# Designing a nanobody against a MoaD/ThiS family protein

The target was a MoaD/ThiS family protein from *Candidatus* Methanosuratincola sp.

Target sequence: MKVRVTYMAVLRGVSEIPEREIEFNGSTLGDLVEFLRATEPAALKSRMFDESSRMRADIVVFINDADSMLTGGMAAPLKDGDEVVFLPSVHGG

Starting nanobody, numbered sequentially: QVQLVESGGGLVQAGGSLRLSCAVSGRTSSVRSVGWFRQAPGKEREFVAGINWIRGSTYVADSAKGRFTISRDNAKNSVYLQMDSLKPEDTALYYCAALSSDFRRIMRYPEAYEYWGQGTQVTVSS

Folding the sequences together gives this model.
């Protein structure tokens, strides 16, 4: 599956390429997040994930123009060509 | 780099109107959307309105709906906020900002905006 991943705010500052296509095996947001946990640079991972490898609570995730918590959280389905945005924000918490 | 410069702020009586301008310059090809935000003393920066740079579609916060209109002038690389029926509660420093996404729900998040203007003051007297 291929999706476009965009990192915003402080995640953009610690990302080498804050907007790119990601190819991974899977079909859900959780599958994408596991792939990113395994493959992204340490600086980005330390801001995205806590010491228990859970995504930090201040990160809002959009799948296209929808908040992923409204479409299933980590179980939210993805489709080829989707855009997934990771946005640290106090508004999302 | 993108630069934004706001103008058109001032003092106006309640019920009056103002038109704010946002001149956008620099590497404007990376700009997908422009948003207007405002911040009153002691309050968080609040989304007012946003416009898609290419399609021209607009989004207005509930507090401004029916009173404020956002528009663009492609020839002048400018975005405008027409503010009608102004209330004392509209008093704030108004900022325009540039966003590299055209998603509507992201436009309301100030954290998503990479480039900001310096702000223009709007003061509505009772």
């Amino acid at each position: 599956m291929k999706v476009r991943v965009t990192y915003m705010a402080v995640l953009r500052g610690v990302s080498e390429i804050p907007e790119r296509e990601i190819e991974f095996n899977g079909s859900t947001l959780g599958d994408l997040v596991e792939f990113l946990r395994a493959t992204e640079p340490a600086a980005l991972k330390s801001r995205m994930f806590d010491e228990s490898s859970r995504m930090r609570a201040d990160i809002v995730v959009f799948i296209n123009d929808a908040d992923s918590m409204l479409t299933g959280g980590m179980a939210a389905p993805l489709k080829d060509g989707d855009e997934v945005v990771f946005l640290p924000s106090v508004h999302g918490g | 780099q993108v630069q934004l410069v706001e103008s058109g702020g001032g003092l106006v009586q309640a019920g009056g109107s103002l038109r704010l301008s946002c001149a956008v310059s620099g590497r404007t090809s990376s700009v997908r959307s422009v948003g207007w935000f405002r911040q009153a003393p002691g309050k968080e920066r609040e989304f007012v309105a946003g416009i898609n740079w290419i399609r021209g579609s607009t989004y207005v916060a509930d507090s401004a709906k029916g009173r404020f209109t956002i528009s663009r002038d492609n020839a002048k690389n400018s975005v405008y906020l027409q503010m009608d029926s102004l209330k004392p509660e509209d008093t704030a420093l108004y900022y325009c900002a540039a966003l590299s996404s055209d998603f509507r729900r992201i436009m309301r998040y100030p954290e998503a905006y990479e480039y900001w203007g310096q702000g223009t003051q709007v003061t509505v007297s009772s």

Nothing was measured experimentally; all structures and binding effects were computed predictions.

## 1. F103L + R105K + I106P + Y109I

Against the starting design, which served as the first reference, the predicted effect was strongly negative. No reliable binding pose emerged.

All four changes lay in the binder's CDR3 loop. Phe103 had packed against target Asn64, Asp65 and Glu83, and Arg105 had hydrogen-bonded to target Asp65. Binder Arg105, Ile106 and Tyr109 had all leaned on target Phe62. Losing aromatic rings and constraining the backbone with proline could each have disturbed this cluster.

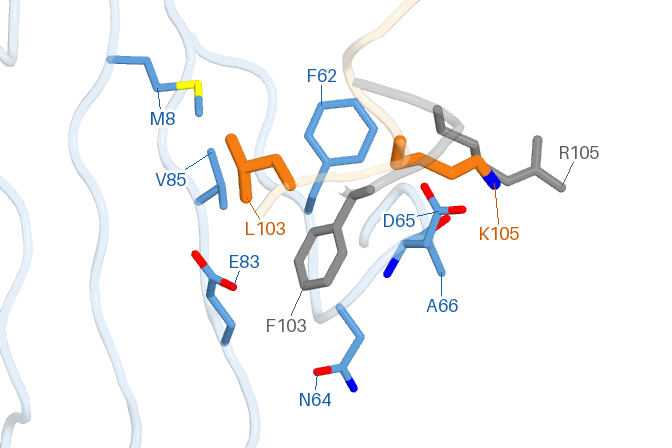
R105K and F103L, laid onto the reference pose near target Phe62, Asp65 and Glu83, with old side chains gray, new ones orange and target residues blue. These views use one predicted model apiece and draw its polar contacts as dashes; the discussion ignores those that don't recur across predictions.

## 2. L99W + F103L + E111Q + E114D

This variant underperformed badly in silico and could not be placed with confidence. Binder Leu99 and Glu114 had only grazed target Met8 and Arg12, respectively, whereas Glu111 had hydrogen-bonded to target Ser89. Removing that residue's charge, shrinking Phe103 or introducing bulky tryptophan might have been responsible.

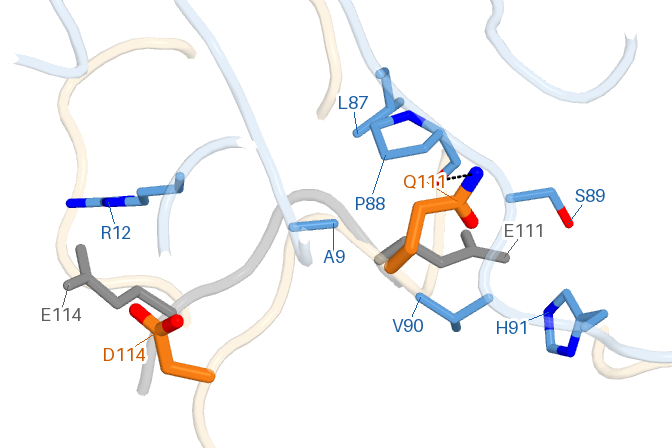
E111Q and E114D with target Arg12, Ser89 and His91.

## 3. I106E

The change had a large negative predicted effect, leaving no dependable pose. Binder Ile106 had rested on target Met8, Phe62 and Val85. Glutamate probably suited this nonpolar patch poorly, since burying a carboxylate strips away its water without supplying a charged partner.

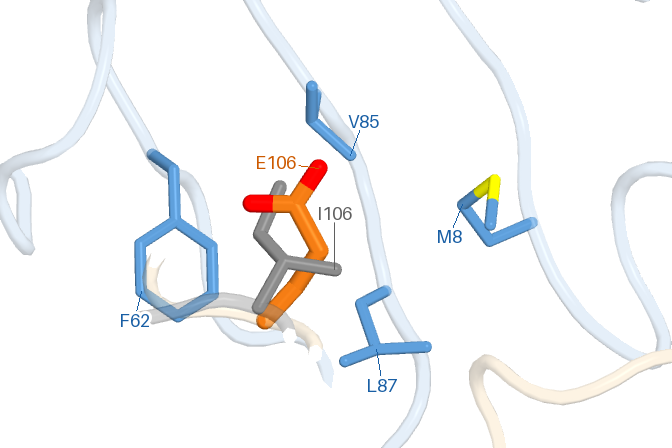
I106E with target Met8, Phe62, Val85 and Leu87.

## 4. A112P

Proline here fell far below the reference in silico, and the binding mode became uncertain. Binder Ala112 had packed against target Leu87. Proline adds bulk, removes the backbone NH and restricts rotation, any of which might have distorted this part of CDR3.

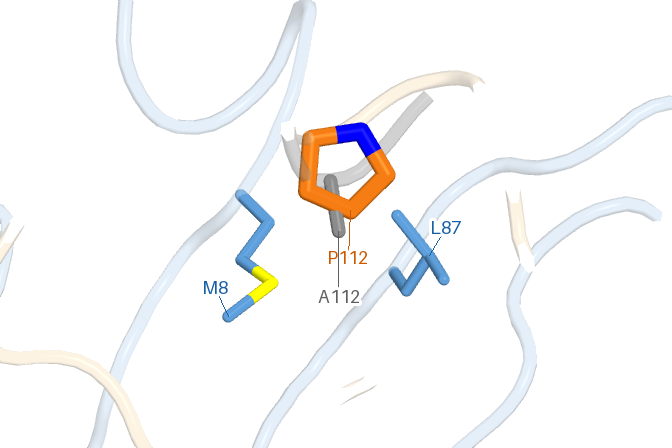
A112P with target Met8 and Leu87.

## 5. E114Q

The predicted effect was essentially neutral, and the change was not retained. Binder Glu114 had barely reached target Arg12, while Gln114 packed against it. Neither the lost charge nor the closer contact appeared to matter much.

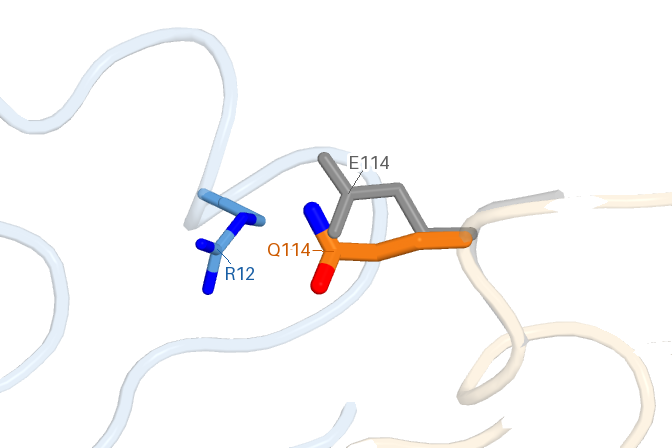
E114Q beside target Arg12.

## 6. Y109L

The leucine variant underperformed in silico. Binder Tyr109 had covered target Phe62, Leu87 and Ser89, but Leu109 only brushed the first two. A new salt bridge between binder Arg32 and target Glu83 did not compensate. Hydrophobicity alone seemed insufficient without the reach of the tyrosine ring.

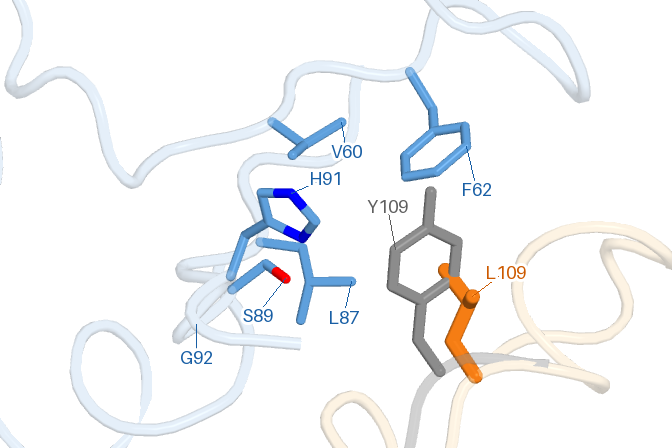
Y109L with target Phe62, Leu87 and Ser89.

## 7. S101G + R104F + Y109V + E111D

Together these changes had a strongly negative predicted effect, with no convincing pose. Binder Ser101 had lightly touched target Met8, and Arg104 had bonded to target Asp65 through its backbone. Shortening both Tyr109 and Glu111 plausibly pulled them away from target Ser89, though the other changes could also have contributed.

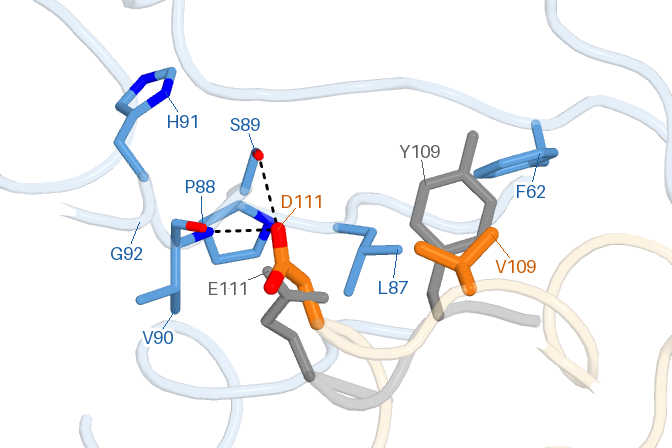
E111D and Y109V with target Phe62, Leu87 and Ser89.

## 8. L99M + S100Y + R104H + I106E

In silico, this combination trailed the reference by a wide margin and yielded no trustworthy complex. Binder Ser100 had made only glancing contact with target Arg12 and Glu19. Because I106E had been damaging alone, charge on the nonpolar patch was a likely explanation, leaving the other changes untested individually.

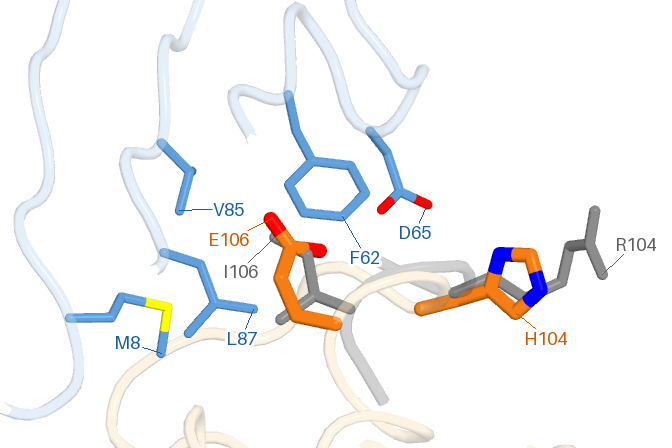
I106E and R104H with target Met8, Phe62, Asp65 and Val85.

## 9. E111I

The predicted effect was negative, and the pose was unresolved. Binder Glu111 had both packed against and hydrogen-bonded to target Ser89. Isoleucine's side chain cannot form that bond, suggesting that this target loop preferred a polar partner.

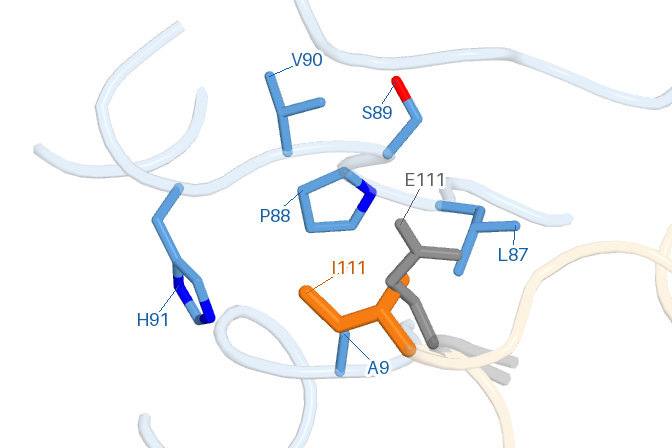
E111I with target Ser89, Val90 and His91.

## 10. Y109H + E111A + A112D

The variant greatly underperformed in silico, with no well-defined pose. It exchanged binder Tyr109 for a smaller, more polar ring, removed the carboxylate of Glu111, and put a charge where Ala112 had met target Leu87. Each was a plausible liability.

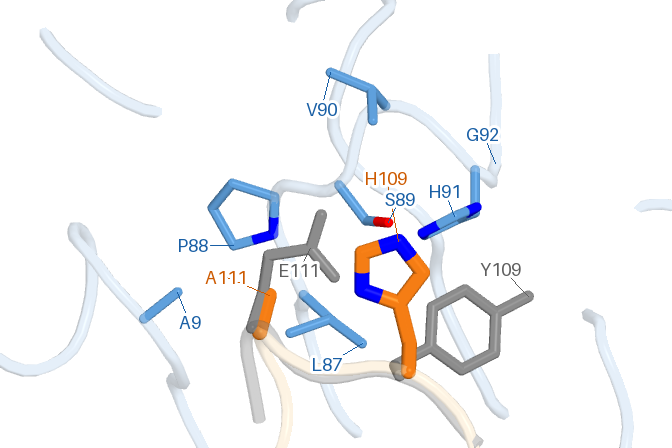
E111A and Y109H, laid onto the reference pose near target Leu87, Ser89 and His91.

## 11. L99V + S101D + Y109I + E111M

A large negative effect was predicted, and the binder's placement was unreliable. Binder Leu99 and Ser101 had been marginal neighbors of target Met8. The losses of the Tyr109 ring and Glu111 carboxylate were likelier causes, since replacing either residue alone had already been unfavorable.

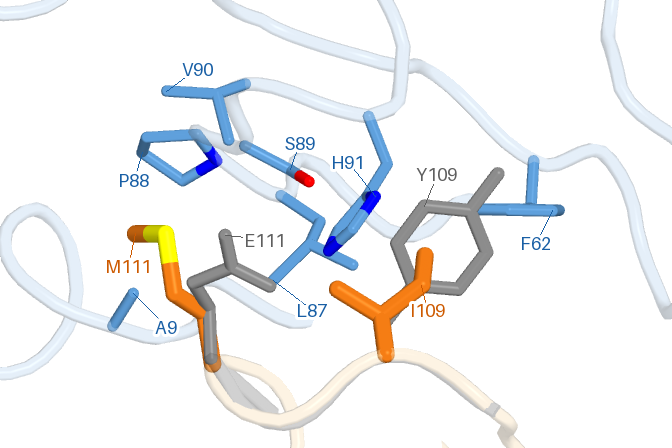
E111M and Y109I, laid onto the reference pose near target Phe62, Leu87 and Ser89.

## 12. R105Y + I106V + Y109F

These changes left the variant far behind in silico, without a credible pose. All three original binder residues had packed on target Phe62. Adding a ring at 105, shortening 106 and removing the hydroxyl at 109 may have spoiled their joint fit, although phenylalanine preserved the aromatic ring.

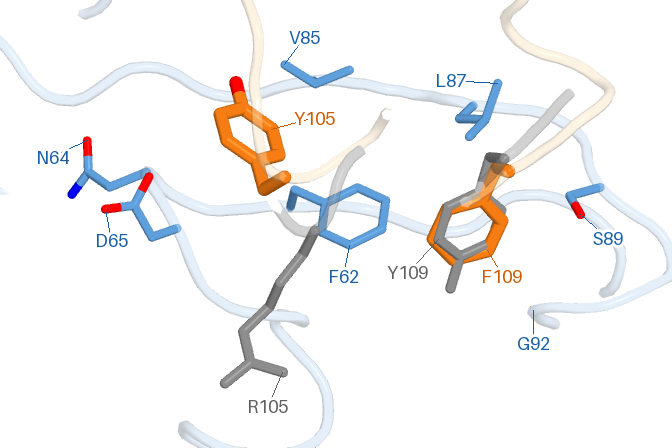
Y109F and R105Y with target Phe62, Asp65 and Ser89.

## 13. I54N + R104T + R105S + E114Q

The predicted effect was positive, and this variant became the reference.

Binder Thr104 and Ser105 preserved the backbone hydrogen bonds to target Asp65. Ser105 also kept the packing against target Phe62 and added a hydrogen bond to Asp65, so the arginines' positive charges appeared dispensable. Binder Gln114 packed on target Arg12, as it had when neutral alone, while Ile106 lost contact with target Val85. Position 54, in CDR2, had no persistent target contact before or after. The gain could not be assigned to one change.

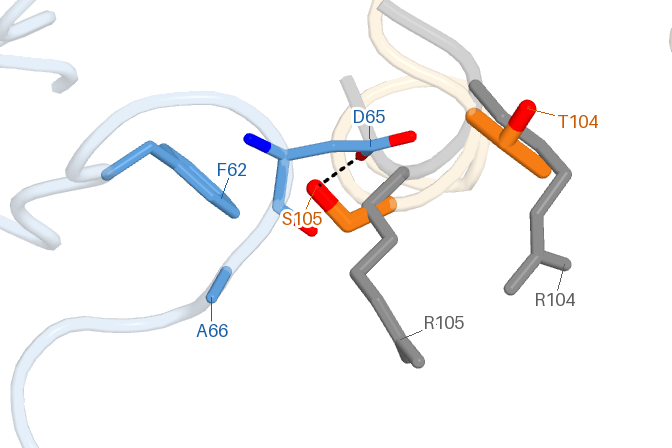
R105S and R104T with target Phe62, Asp65 and Ala66.

## 14. F103E + I106V + E111R

Relative to the new reference, the predicted effect was sharply negative, and no clear pose remained. Binder Phe103 had spanned target Phe62, Asn64, Asp65, Glu83 and Val85, so glutamate there risked repulsion from the acidic residues. Valine shortened binder residue 106. Arginine reversed the charge of Glu111, which had bonded to target Ser89 and the Val90 backbone.

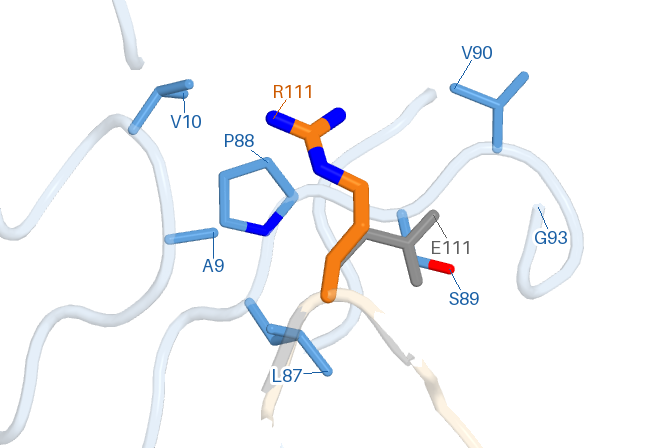
E111R, laid onto the reference pose near target Ser89, Val90 and Gly93.

## 15. F103L + T104I + Y109N

This variant underperformed severely in silico and lacked a dependable binding mode. It removed both binder rings that had packed on target Phe62, a plausible cause. Isoleucine at 104 could in principle still have supplied the backbone bond to target Asp65.

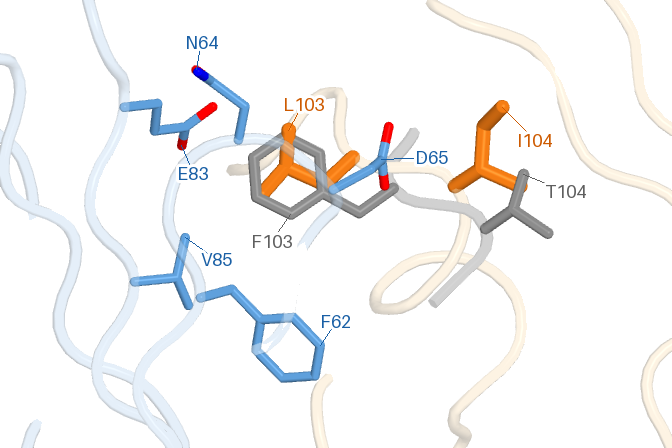
F103L and T104I with target Phe62, Asp65 and Glu83.

## 16. A112S

Despite adding only a hydroxyl, this change had a strongly negative predicted effect. Binder Ser112 still packed on target Leu87, but Ser105 lost its bond to the target Asp65 backbone, and Tyr109 lost its packing on target Ser89. A polar group beside leucine may have shifted the loop, though the contacts did not fully explain so large a drop.

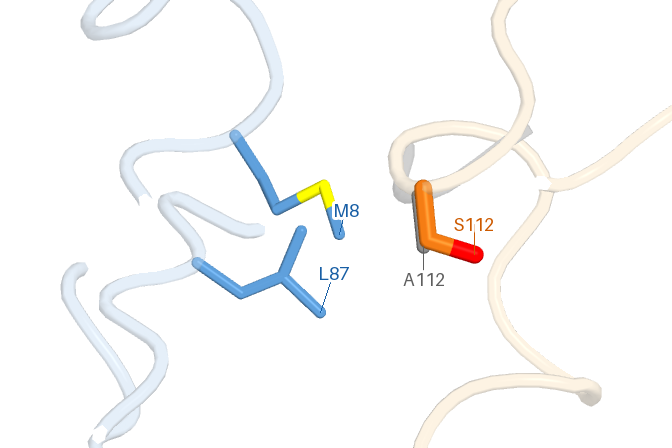
A112S with target Met8 and Leu87.

## 17. S101N + S105V + P110V

The combination outperformed the reference in silico and replaced it.

Where binder Ser101 had skimmed target Met8, the longer Asn101 packed against it and hydrogen-bonded to target Glu83. Val105 gave up some of serine's hydrogen bonding to target Asp65 but kept its own backbone bond and the packing on target Phe62. Val110 lightly touched target His91, whereas proline had made no lasting contact.

Elsewhere, binder framework residue Glu44 gained a hydrogen bond to target His91, and binder Arg108 and Tyr109 reached target Gly93. Releasing the proline constraint may have helped engage the target's tail, but no change was tested alone.

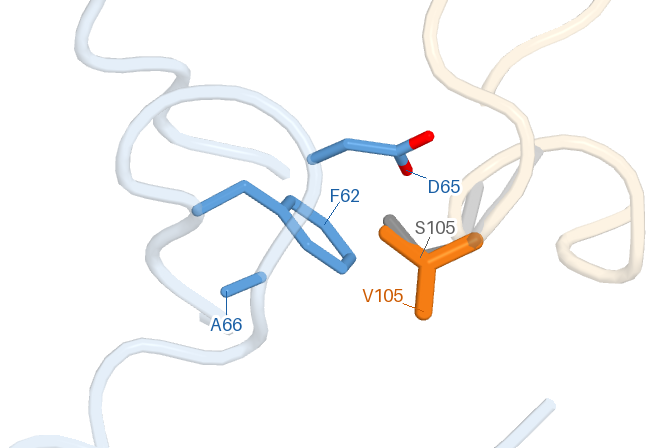
S105V with target Phe62, Asp65 and Ala66.

## 18. I106L

Leucine had a positive predicted effect and was carried forward. Binder Ile106 had packed on target Met8, Phe62 and Leu87; Leu106 kept the first two and exchanged Leu87 for Val85. The two side chains are equally large and similarly nonpolar, so the different branching probably fitted the patch better.

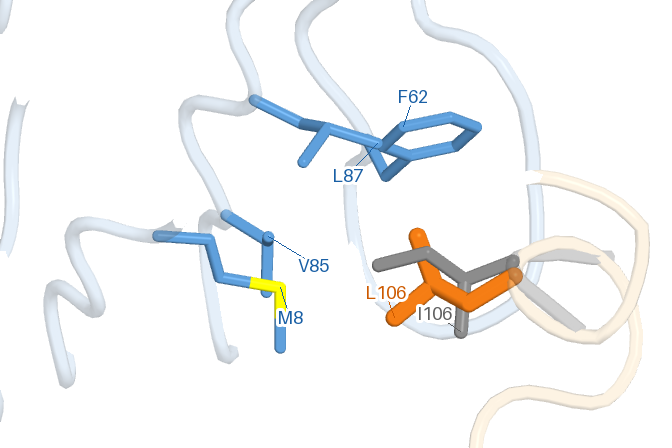
I106L with target Met8, Phe62, Val85 and Leu87.

## The resulting design

Variant 18 was the best overall, far outperforming the start in silico with a confidently predicted interface. It carried I54N + S101N + R104T + R105V + I106L + P110V + E114Q.

Final sequence: QVQLVESGGGLVQAGGSLRLSCAVSGRTSSVRSVGWFRQAPGKEREFVAGINWNRGSTYVADSAKGRFTISRDNAKNSVYLQMDSLKPEDTALYYCAALSNDFTVLMRYVEAYQYWGQGTQVTVSS

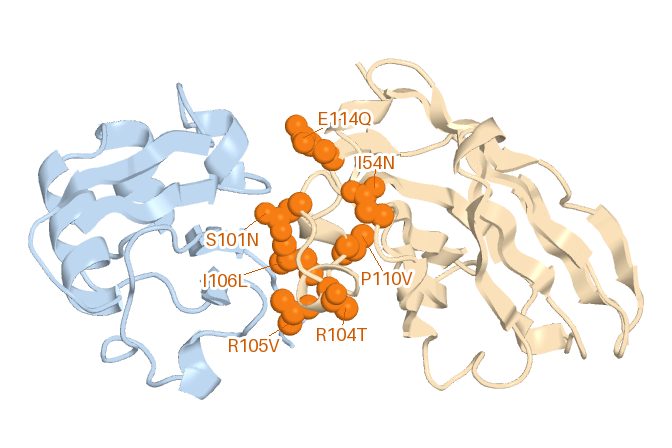
The final complex, with the target pale blue, the binder pale orange and side chains that differ from the start as orange spheres.

## What the predictions favored

The predictions favored a CDR3 that covered the target's nonpolar patch of Met8, Phe62, Val85 and Leu87. Leucine served best among the residues tried at binder position 106, with tyrosine at 109 and alanine at 112. Phe103 belonged to this cluster too, although it was never changed alone.

Polar contacts bordered the patch. Binder Glu111 bonded to target Ser89, Val90 and His91, and the backbone at 104 and 105 held target Asp65, with threonine and valine as compatible side chains. Binder Asn101 reaching target Glu83, and Glu44 reaching target His91, accompanied a predicted gain.

The clearest things to avoid were a negative charge at binder position 106, a shorter aliphatic residue at 109, a nonpolar replacement at 111, and proline or even serine at 112.